# Tuning an antibody against a Ruminococcus DUF2185 protein

The target is a DUF2185 domain-containing protein from Ruminococcus. The site spans strands bearing aromatic and aliphatic side chains, flanked by an aspartate-rich loop and a histidine-bearing loop that leads into a helix.

Target sequence: MKNTFPFADSPDVAVFTCCHITDEGEPVLYVSHDDDGYWQFLCGGHHSNEDARLVSLQYIYKLDNTVGETAELGDGQSAERSAVGEKWVVL

Starting antibody Fv: VH: QVQLVQSGAEVKKPGASVKVSCKASGYGFTRYLIHWVRQAPGQGLEWMGWIKPKDGSTNYAQKVQGRVTMTADTSTSTAYMDLRSLRSDDTAVYYCARFDPTQRSIVWGQGTTVTVSS VL: DIVMTQTPLSLSVTPGQPASISCKSSQSLQNKRVFHFTYWYLQKPGQPPQLLIYEISNRASGVPDRFSGSGSGTDFTLKISRVEAEDVGIYYCMQRDKGVLTFGQGTKVEIK

The predicted pose of the binder on its target:
């Protein structure tokens, strides 16, 4: 059995998420891989500054390993889905 | 910890070229952009462009387009900025920089002073 | 093409008095789906810029509470409630948008 981390990034890199995911249990529905290699894993809703949380990539993956399906997003790409278990649509 | 260490100061004549190096450590070099930013004496910060070490792609500011080449050597984790056909108004401190999400800010190199004088 | 415009470009302040620096983006920096932020840096003579405020309003480690940042949309402000001698330098706003860094022109702060 092969147990591999699907992202090329180290599990320890810092990524942005929102309090709706970390504190309120919302699913990860939107993923951004910015041009500078920076990742954001977000709920599908609106955000203000105080919603931001900084966590490890490993934290997000352990929370919902179906985000690993976005690991091949290139720099400057984003993807969304309607629910956990649905297909990611590259935007 | 993320560090960017630049090559030493250069004195050049007009018409020459200069190549500044920026050695990165403390992170996966190919994962993030390297920016080059310069500052002429008494002037503000001027973004010159970025390079993606992963694939060598670049984006140059219009003011330096045609005179600049940015490269990266992934085997040495070193980025380079080569500015050609130097003019006196290219006299500046040249910085390499990387956005670091852990620090939630830019990590700056120490700067490289390039002086262009006859 | 985003342009960040700072006002004023120069500011002479009596010690102990407040100061305020405005930064305006040519395009809105607010994105409801992803986080895009404005930053403030102080550059002292002979040094690279040093972070003061990250992500619009958060003070960097070691930055005194007399510094505050605010704003939304196109309009961002840095305030110094009581200017001290060590606050002299050039202040820059900066936006990171999809990996591209855009700086304002700088505001030189001097003591009167």
């Amino acid at each position: 059995m092969k147990n591999t981390f699907p992202f090329a990034d180290s599990p320890d890199v810092a990524v942005f998420t929102c309090c709706h995911i970390t504190d309120e249990g919302e699913p990860v529905l939107y993923v951004s891989h910015d041009d500078d290699g920076y990742w954001q894993f977000l709920c599908g809703g609106h955000h203000s500054n105080e919603d931001a949380r900084l966590v490890s990539l490993q934290y997000i993956y352990k929370l919902d390993n179906t985000v690993g399906e976005t690991a091949e997003l290139g720099d400057g790409q984003s993807a969304e889905r309607s629910a956990v278990g649905e297909k990611w649509v590259v935007l | 910890q993320v560090q960017l260490v630049q090559s030493g100061a250069e004195v050049k004549k007009p018409g020459a070229s200069v190549k500044v190096s920026c050695k990165a450590s403390g992170y996966g070099f190919t994962r993030y952009l390297i920016h080059w930013v310069r500052q002429a004496p008494g002037q503000g910060l001027e973004w010159m462009g970025w390079i993606k070490p992963k694939d060598g792609s670049t984006n140059y500011a219009q003011k330096v387009q045609g005179r600049v080449t940015m490269t990266a050597d992934t085997s040495t984790s070193t980025a380079y900025m080569d500015l050609r056909s130097l003019r006196s108004d290219d006299t500046a401190v040249y910085y390499c920089a990387r956005f670091d999400p852990t620090q939630r800010s830019i990590v700056w190199g120490q700067g490289t002073t390039v002086t262009v004088s006859s | 093409d985003i342009v960040m415009t700072q006002t004023p470009l120069s500011l002479s302040v009596t010690p102990g008095q407040p100061a305020s620096i405005s930064c305006k983006s040519s395009q809105s920096l607010q994105n409801k789906r992803v986080f895009h932020f404005t930053y403030w840096y102080l550059q002292k003579p002979g040094q690279p810029p040093q972070l003061l405020i990250y992500e619009i309003s958060n003070r960097a480690s070691g930055v005194p509470d007399r510094f505050s940042g605010s704003g939304s949309g196109t309009d961002f402000t840095l305030k110094i409630s009581r200017v001290e001698a060590e606050d002299v330098g050039i202040y820059y706003c900066m936006q990171r948008d999809k990996g591209v860094l855009t700086f304002g022109q700088g505001t030189k702060v001097e003591i009167k």

All structures and binding effects here come from computation, not experiment. Antibody residues carry HC (heavy chain) or LC (light chain), and unprefixed residues belong to the target. Numbering is sequential along each chain.

## LC Q30D and I56V

LC Gln30 has no stable target contact, while LC Ile56 rests against Asn49. Swapped into the starting design, these changes greatly boost predicted binding and give a new running best.

LC Asp30 hydrogen-bonds to the Asn49 backbone, LC Val56 still touches Asn49, and LC Arg33 gains a bond to the Gly44 backbone. Aspartate suits the exposed amides at the start of a helix, which may explain the gain, though neither change is tested alone.

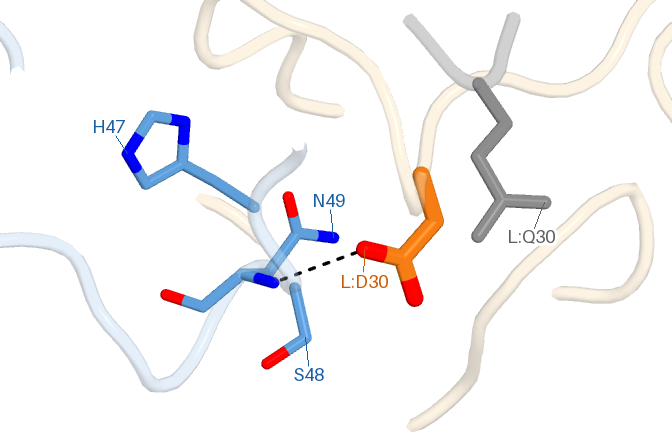
LC Q30D beside His47, Ser48 and Asn49, with the old side chain gray, the new one orange and target residues blue. Each close-up shows one of several predicted models, with close polar atoms joined by dashes; some don't hold up in repeat predictions, and the text doesn't count them.

## LC Y39F and R96H

LC Arg96 forms salt bridges with Asp34 and Asp36, while LC Tyr39 makes no lasting contact. When these changes enter the running best, predicted binding declines sharply.

LC His96 manages only a hydrogen bond to Asp36, and LC Phe39 stays off the target. Shorter and mostly neutral, histidine probably cannot satisfy two carboxylates.

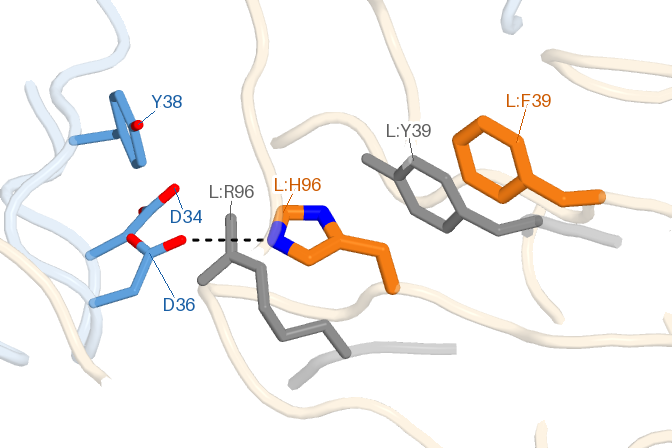
LC R96H and Y39F with Asp34, Asp36 and Tyr38.

## HC G28T

HC Gly28, in CDR-H1, does not engage the target. The expectation is that G28T leaves binding about unchanged. Threonine finds no partner either, and the running best keeps glycine.

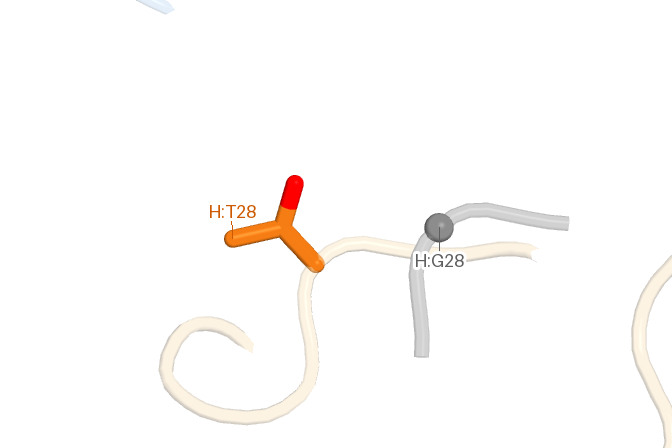
HC G28T, with no target residue close enough to draw.

## HC R31K with LC K32L and G99K

HC Arg31 pairs with Asp9, LC Lys32 bonds backbone to backbone with His47, and LC Gly99 grazes Asp36. The predicted effect on affinity is beneficial, and all three changes are carried forward.

HC Lys31 gives up the salt bridge, LC Leu32 keeps the backbone bond, and LC Lys99 settles against Asp35. HC Trp50 and HC Lys52 add contacts on the same acidic loop. A lysine near those aspartates plausibly helps, but its contribution is not isolated.

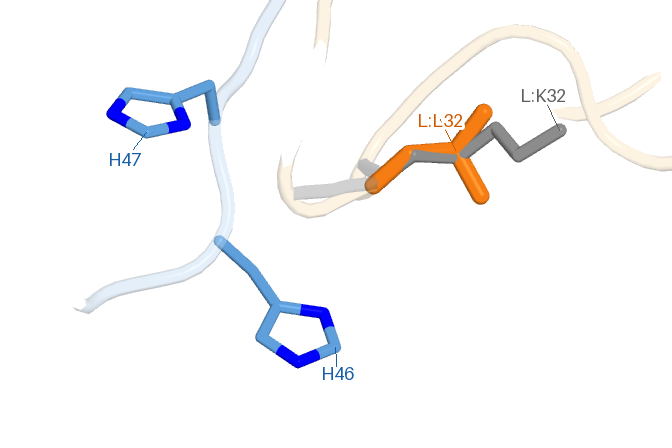
LC K32L beside His46 and His47.

## LC R33K, F37H and K99E

LC Arg33 lies against Tyr30 and His46, hydrogen-bonds with Gly44 and His47, and pairs with Glu80. LC Phe37 touches Phe16 and Ala52, and LC Lys99 touches Asp35. Swapped in, the changes severely impair predicted binding.

No reliable pose emerges. Placing glutamate beside an acidic loop and making a hydrophobic contact polar are both possible causes.

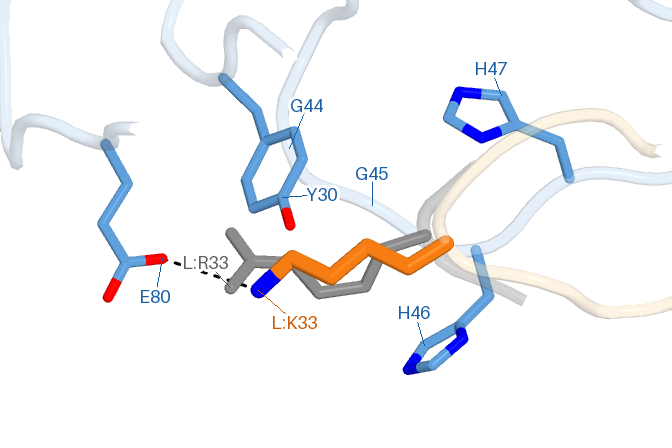
LC R33K with Tyr30, Gly44, His46, His47 and Glu80.

## HC L33Y and T102F

HC Leu33 touches Asp36, while HC Thr102 nestles among Ala14, Phe16, Tyr38 and Leu54. When both become aromatic, modelled binding declines.

HC Tyr33 hydrogen-bonds to Asp75 and the Asp35 backbone, and HC Phe102 trades Tyr38 for Val15. However, HC Trp50 and HC Lys52 lose contacts with the acidic loop, suggesting that the added bulk displaces useful neighbours.

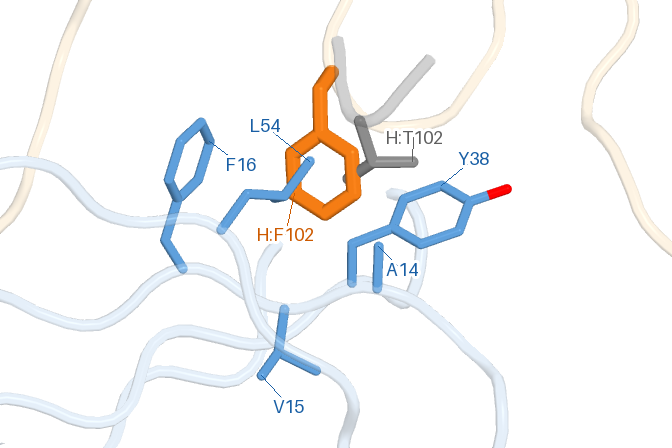
HC T102F among Ala14, Val15, Phe16, Tyr38 and Leu54.

## LC D30K, F35H and E55D

LC Asp30 bonds to Asn49, and LC Glu55 brushes Phe16. LC Phe35 sits in a pocket lined by Cys18, Leu42, His47, Asn49, Asp51 and Ala52. The prediction is that these changes weaken binding greatly.

The complex cannot be placed with confidence. A polar ring in the pocket or the charge reversal beside Asn49 could be responsible.

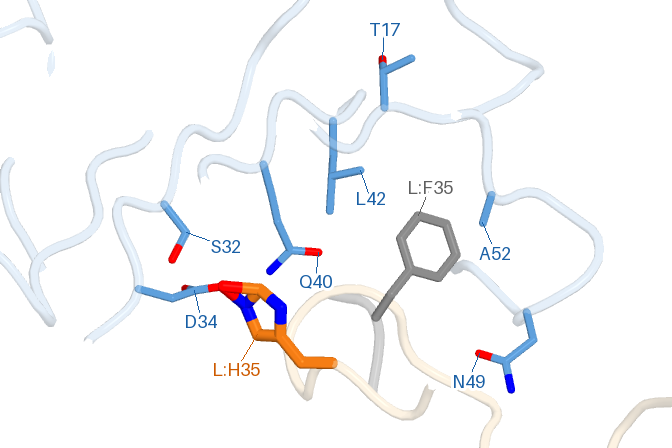
LC F35H with nearby residues including Gln40, Leu42, Asn49 and Ala52.

## HC L33I with LC V34T and R96L

HC Leu33 touches Asp36, LC Val34 lies against Tyr30 and Leu42, and LC Arg96 bridges Asp34 and Asp36. The computed effect on affinity is strongly detrimental.

HC Ile33 and LC Thr34 keep their predecessors' contacts, the latter adding Gln40, but LC Leu96 no longer holds the target. The lost salt bridges are the likeliest cost, echoing the variant with LC R96H.

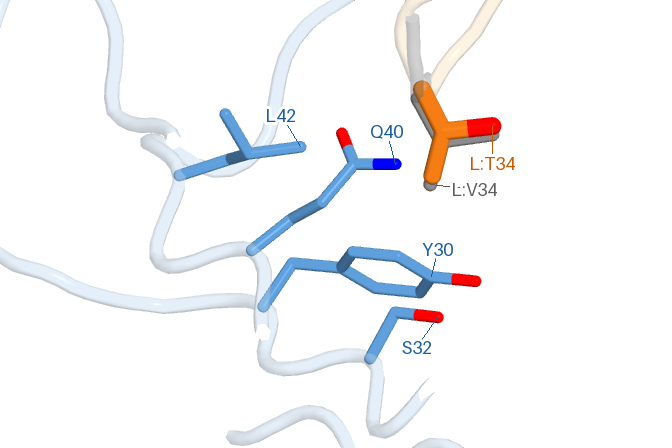
LC V34T beside Tyr30, Ser32, Gln40 and Leu42.

## LC D30Y and L32Y

LC Asp30 bonds to Asn49, and the LC Leu32 backbone bonds to His47. Swapped into the running best, the tyrosines badly impair predicted binding.

There is no dependable pose to inspect. Two large rings may crowd the close approach of CDR-L1, and the carboxylate that met Asn49 is gone.

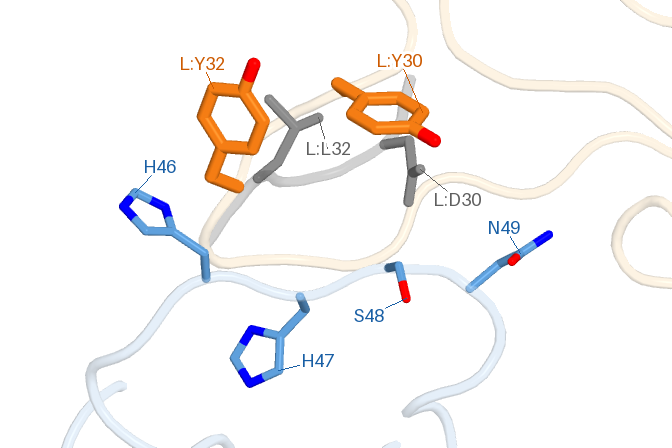
LC L32Y and D30Y with His46, His47, Ser48 and Asn49.

## HC Y32D and T102V

HC Tyr32 skims Tyr38, while HC Thr102 contacts Ala14, Phe16, Tyr38 and Leu54. When these changes are introduced, predicted binding falls steeply.

Neither new residue keeps a stable contact, and HC Asp100 loses its hydrogen bond to Tyr38. Valine matches threonine in size, so the hydroxyl may help shape CDR-H3. Alternatively, the acidic target may repel the new aspartate.

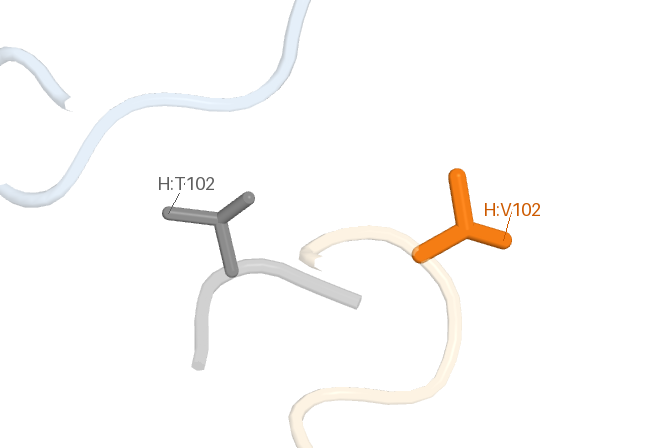
HC T102V, with the old binder laid onto the new pose and no target residue close enough to draw.

## HC Y32R and L33T with LC H36F

HC Leu33 rests on Asp36, while HC Tyr32 and LC His36 only graze Tyr38 and Asn49, respectively. These changes are expected to weaken binding greatly.

HC Arg32 brushes Asp36 and Gly37 without forming a salt bridge, and LC Phe36 has no stable contact. HC Thr33 and HC Lys52 gain polar interactions with Asp35, while HC Trp50 and HC Lys52 lose packing. This mixed picture does not explain so large a drop.

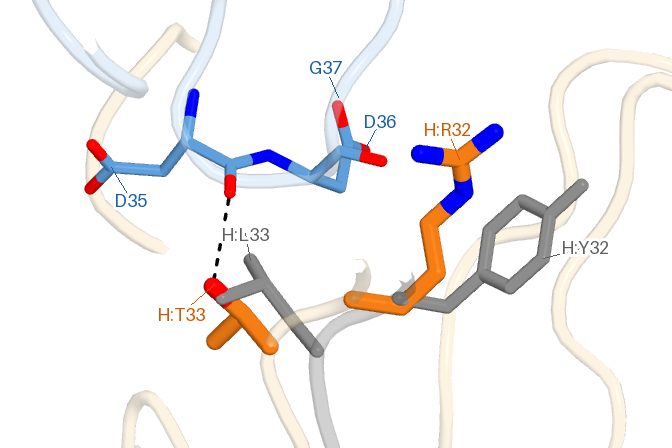
HC Y32R and L33T near Asp35, Asp36 and Gly37, with the old binder laid onto the new pose.

## LC L32S and F35L

LC Leu32 makes its backbone bond with His47, and LC Phe35 occupies the pocket around Cys18 and Leu42. The modelled effect on affinity is very detrimental.

LC Ser32 preserves the bond. LC Leu35 picks up Phe16 but loses Cys18, Asn49 and Asp51, while LC Asp30 and LC Arg33 lose hydrogen bonding. Leucine may underfill the pocket and loosen the surrounding loop.

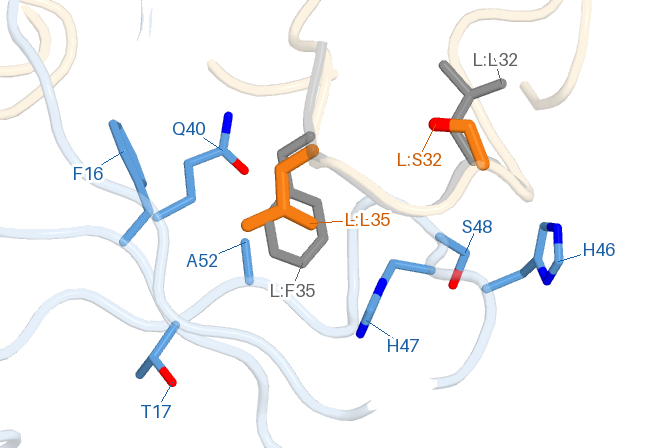
LC F35L and L32S with residues including Phe16, Gln40, His47 and Ala52.

## LC D30N, L32V and R33K

LC Asp30 holds Asn49, LC Leu32 holds His47, and LC Arg33 reaches partners including Gly44 and Glu80. Swapped in together, these conservative changes sharply impair predicted binding.

LC Val32 still bonds with His47, and LC Lys33 retains the Glu80 salt bridge. But the Gly44 bond disappears, and LC Asn30 lets go of Asn49. Precise hydrogen bonding seems to matter beyond similar size or charge.

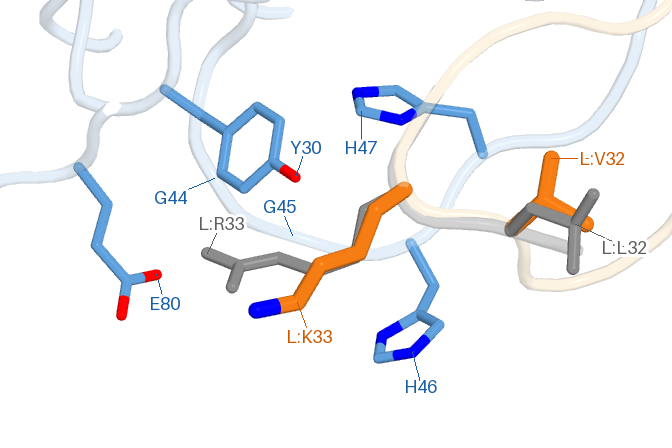
LC R33K and L32V with Tyr30, Gly44, His46, His47 and Glu80.

## HC I106A

HC Ile106, in CDR-H3, has no stable target contact. When I106A is introduced, predicted binding improves, and this variant becomes the running best.

Alanine does not engage the target either. HC Pro101 now meets Asp36 and Gly37, and HC Lys52 switches its salt bridge from Asp75 to Asp35, although it and HC Trp50 lose some packing. The benefit looks indirect, perhaps because a smaller side chain lets CDR-H3 settle differently.

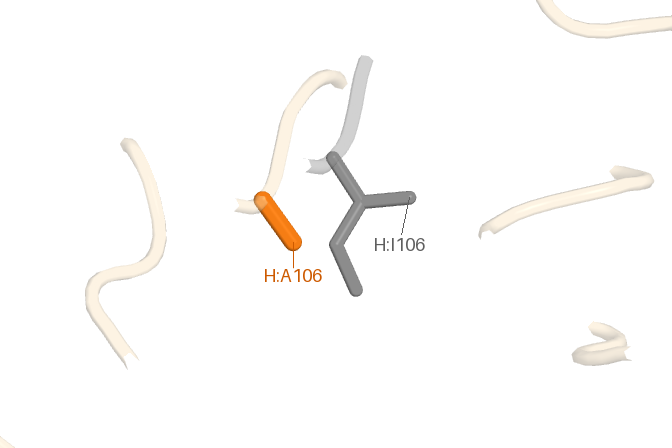
HC I106A, with no target residue near enough to show.

## LC N31M and V34W

LC Asn31 pairs its backbone with that of His47, and LC Val34 touches Tyr30 and Leu42. The prediction is much weaker binding.

LC Met31 keeps the backbone bond and adds Ser48, but LC Trp34 loses Leu42. Tryptophan is probably too large for the space valine occupies.

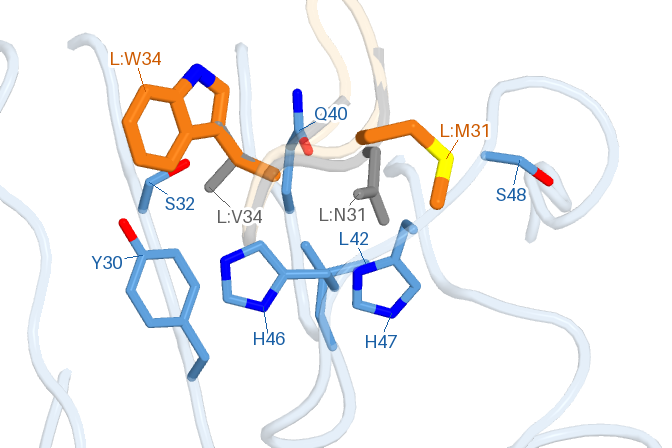
LC V34W and N31M with residues including Tyr30, Leu42, His47 and Ser48.

## LC V34I, F37T and R96N

LC Val34 touches Tyr30 and Leu42, and LC Phe37 covers Phe16, Asn49 and Ala52. LC Arg96 bridges Asp34 and Asp36 and leans on Tyr38. The expected effect on affinity is severely detrimental.

LC Ile34 keeps the same partners, but LC Thr37 scarcely reaches Phe16 and LC Asn96 merely brushes Asp36. Lost aromatic packing and lost charge pairing probably both contribute.

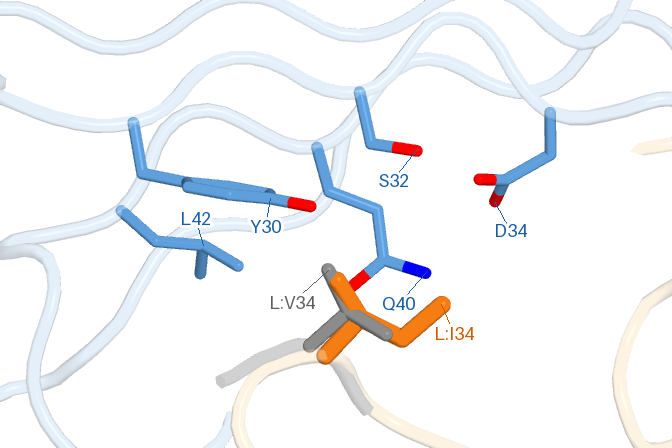
LC V34I with Tyr30, Ser32, Asp34, Gln40 and Leu42.

## LC F37Y and K99N

LC Phe37 contacts Phe16, Asn49 and Ala52. In the running best, LC Lys99 touches Asp34 and Asp36 and forms salt bridges with Asp35 and Asp75. Swapped in, the changes greatly impair computed binding.

LC Tyr37 retains only Asn49, LC Asn99 offers just a hydrogen bond to Asp36, and the LC Phe35 backbone loses its bond to Gln40. The added hydroxyl may unseat the ring, while neutral asparagine cannot replace the salt bridges.

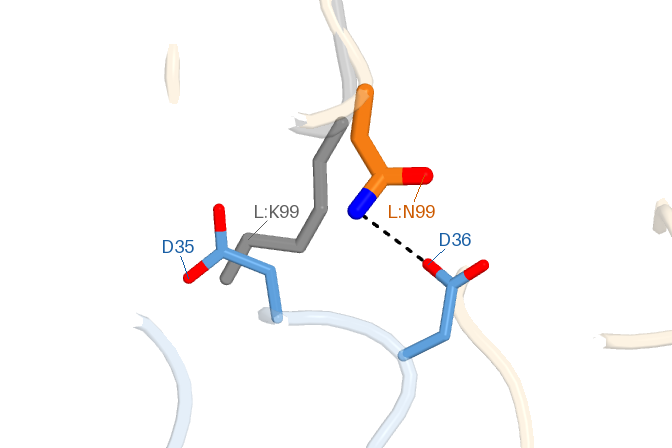
LC K99N near Asp35 and Asp36, with the old binder laid onto the new pose.

## The resulting design

The overall best is the variant that adds HC I106A. It also carries HC R31K and LC Q30D, K32L, I56V and G99K, and is predicted to bind far better than the start.

Its sequence: VH: QVQLVQSGAEVKKPGASVKVSCKASGYGFTKYLIHWVRQAPGQGLEWMGWIKPKDGSTNYAQKVQGRVTMTADTSTSTAYMDLRSLRSDDTAVYYCARFDPTQRSAVWGQGTTVTVSS VL: DIVMTQTPLSLSVTPGQPASISCKSSQSLDNLRVFHFTYWYLQKPGQPPQLLIYEVSNRASGVPDRFSGSGSGTDFTLKISRVEAEDVGIYYCMQRDKKVLTFGQGTKVEIK

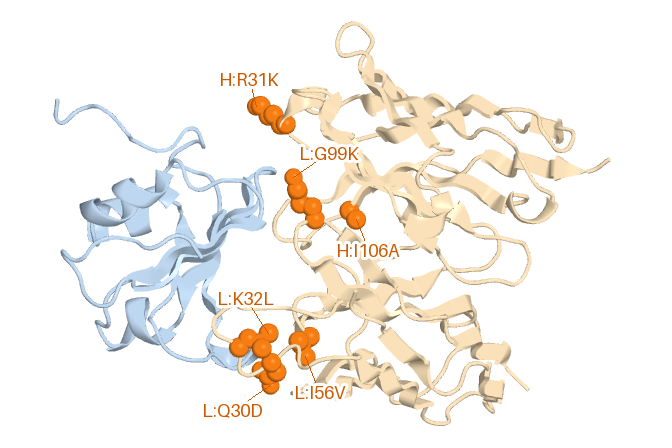
The whole final complex, with the target pale blue, the binder pale orange and side chains that differ from the start as orange spheres.

## What this target wants

The predictions favor a CDR-L1 fitted closely to the histidine loop: LC Asp30 for the Asn49 backbone, backbone bonds from LC positions 31 and 32 to His47, and LC Arg33 for Tyr30 and Glu80. Beside these belong hydrophobic side chains of matching size, with compact LC Val34 against Leu42, LC Phe35 in the pocket and LC Phe37 over Phe16.

At the acidic loop, they favor long, positive side chains, namely LC Arg96, LC Lys99 and HC Lys52. In CDR-H3, HC Pro101 and HC Thr102 supply packing, with small HC Ala106 apparently helping indirectly.

Most changes come in groups, so individual preferences remain inferences. Still, the predictions argue against removing the positive charges facing the aspartates, crowding CDR-L1 with extra rings, or making its phenylalanines smaller or more polar.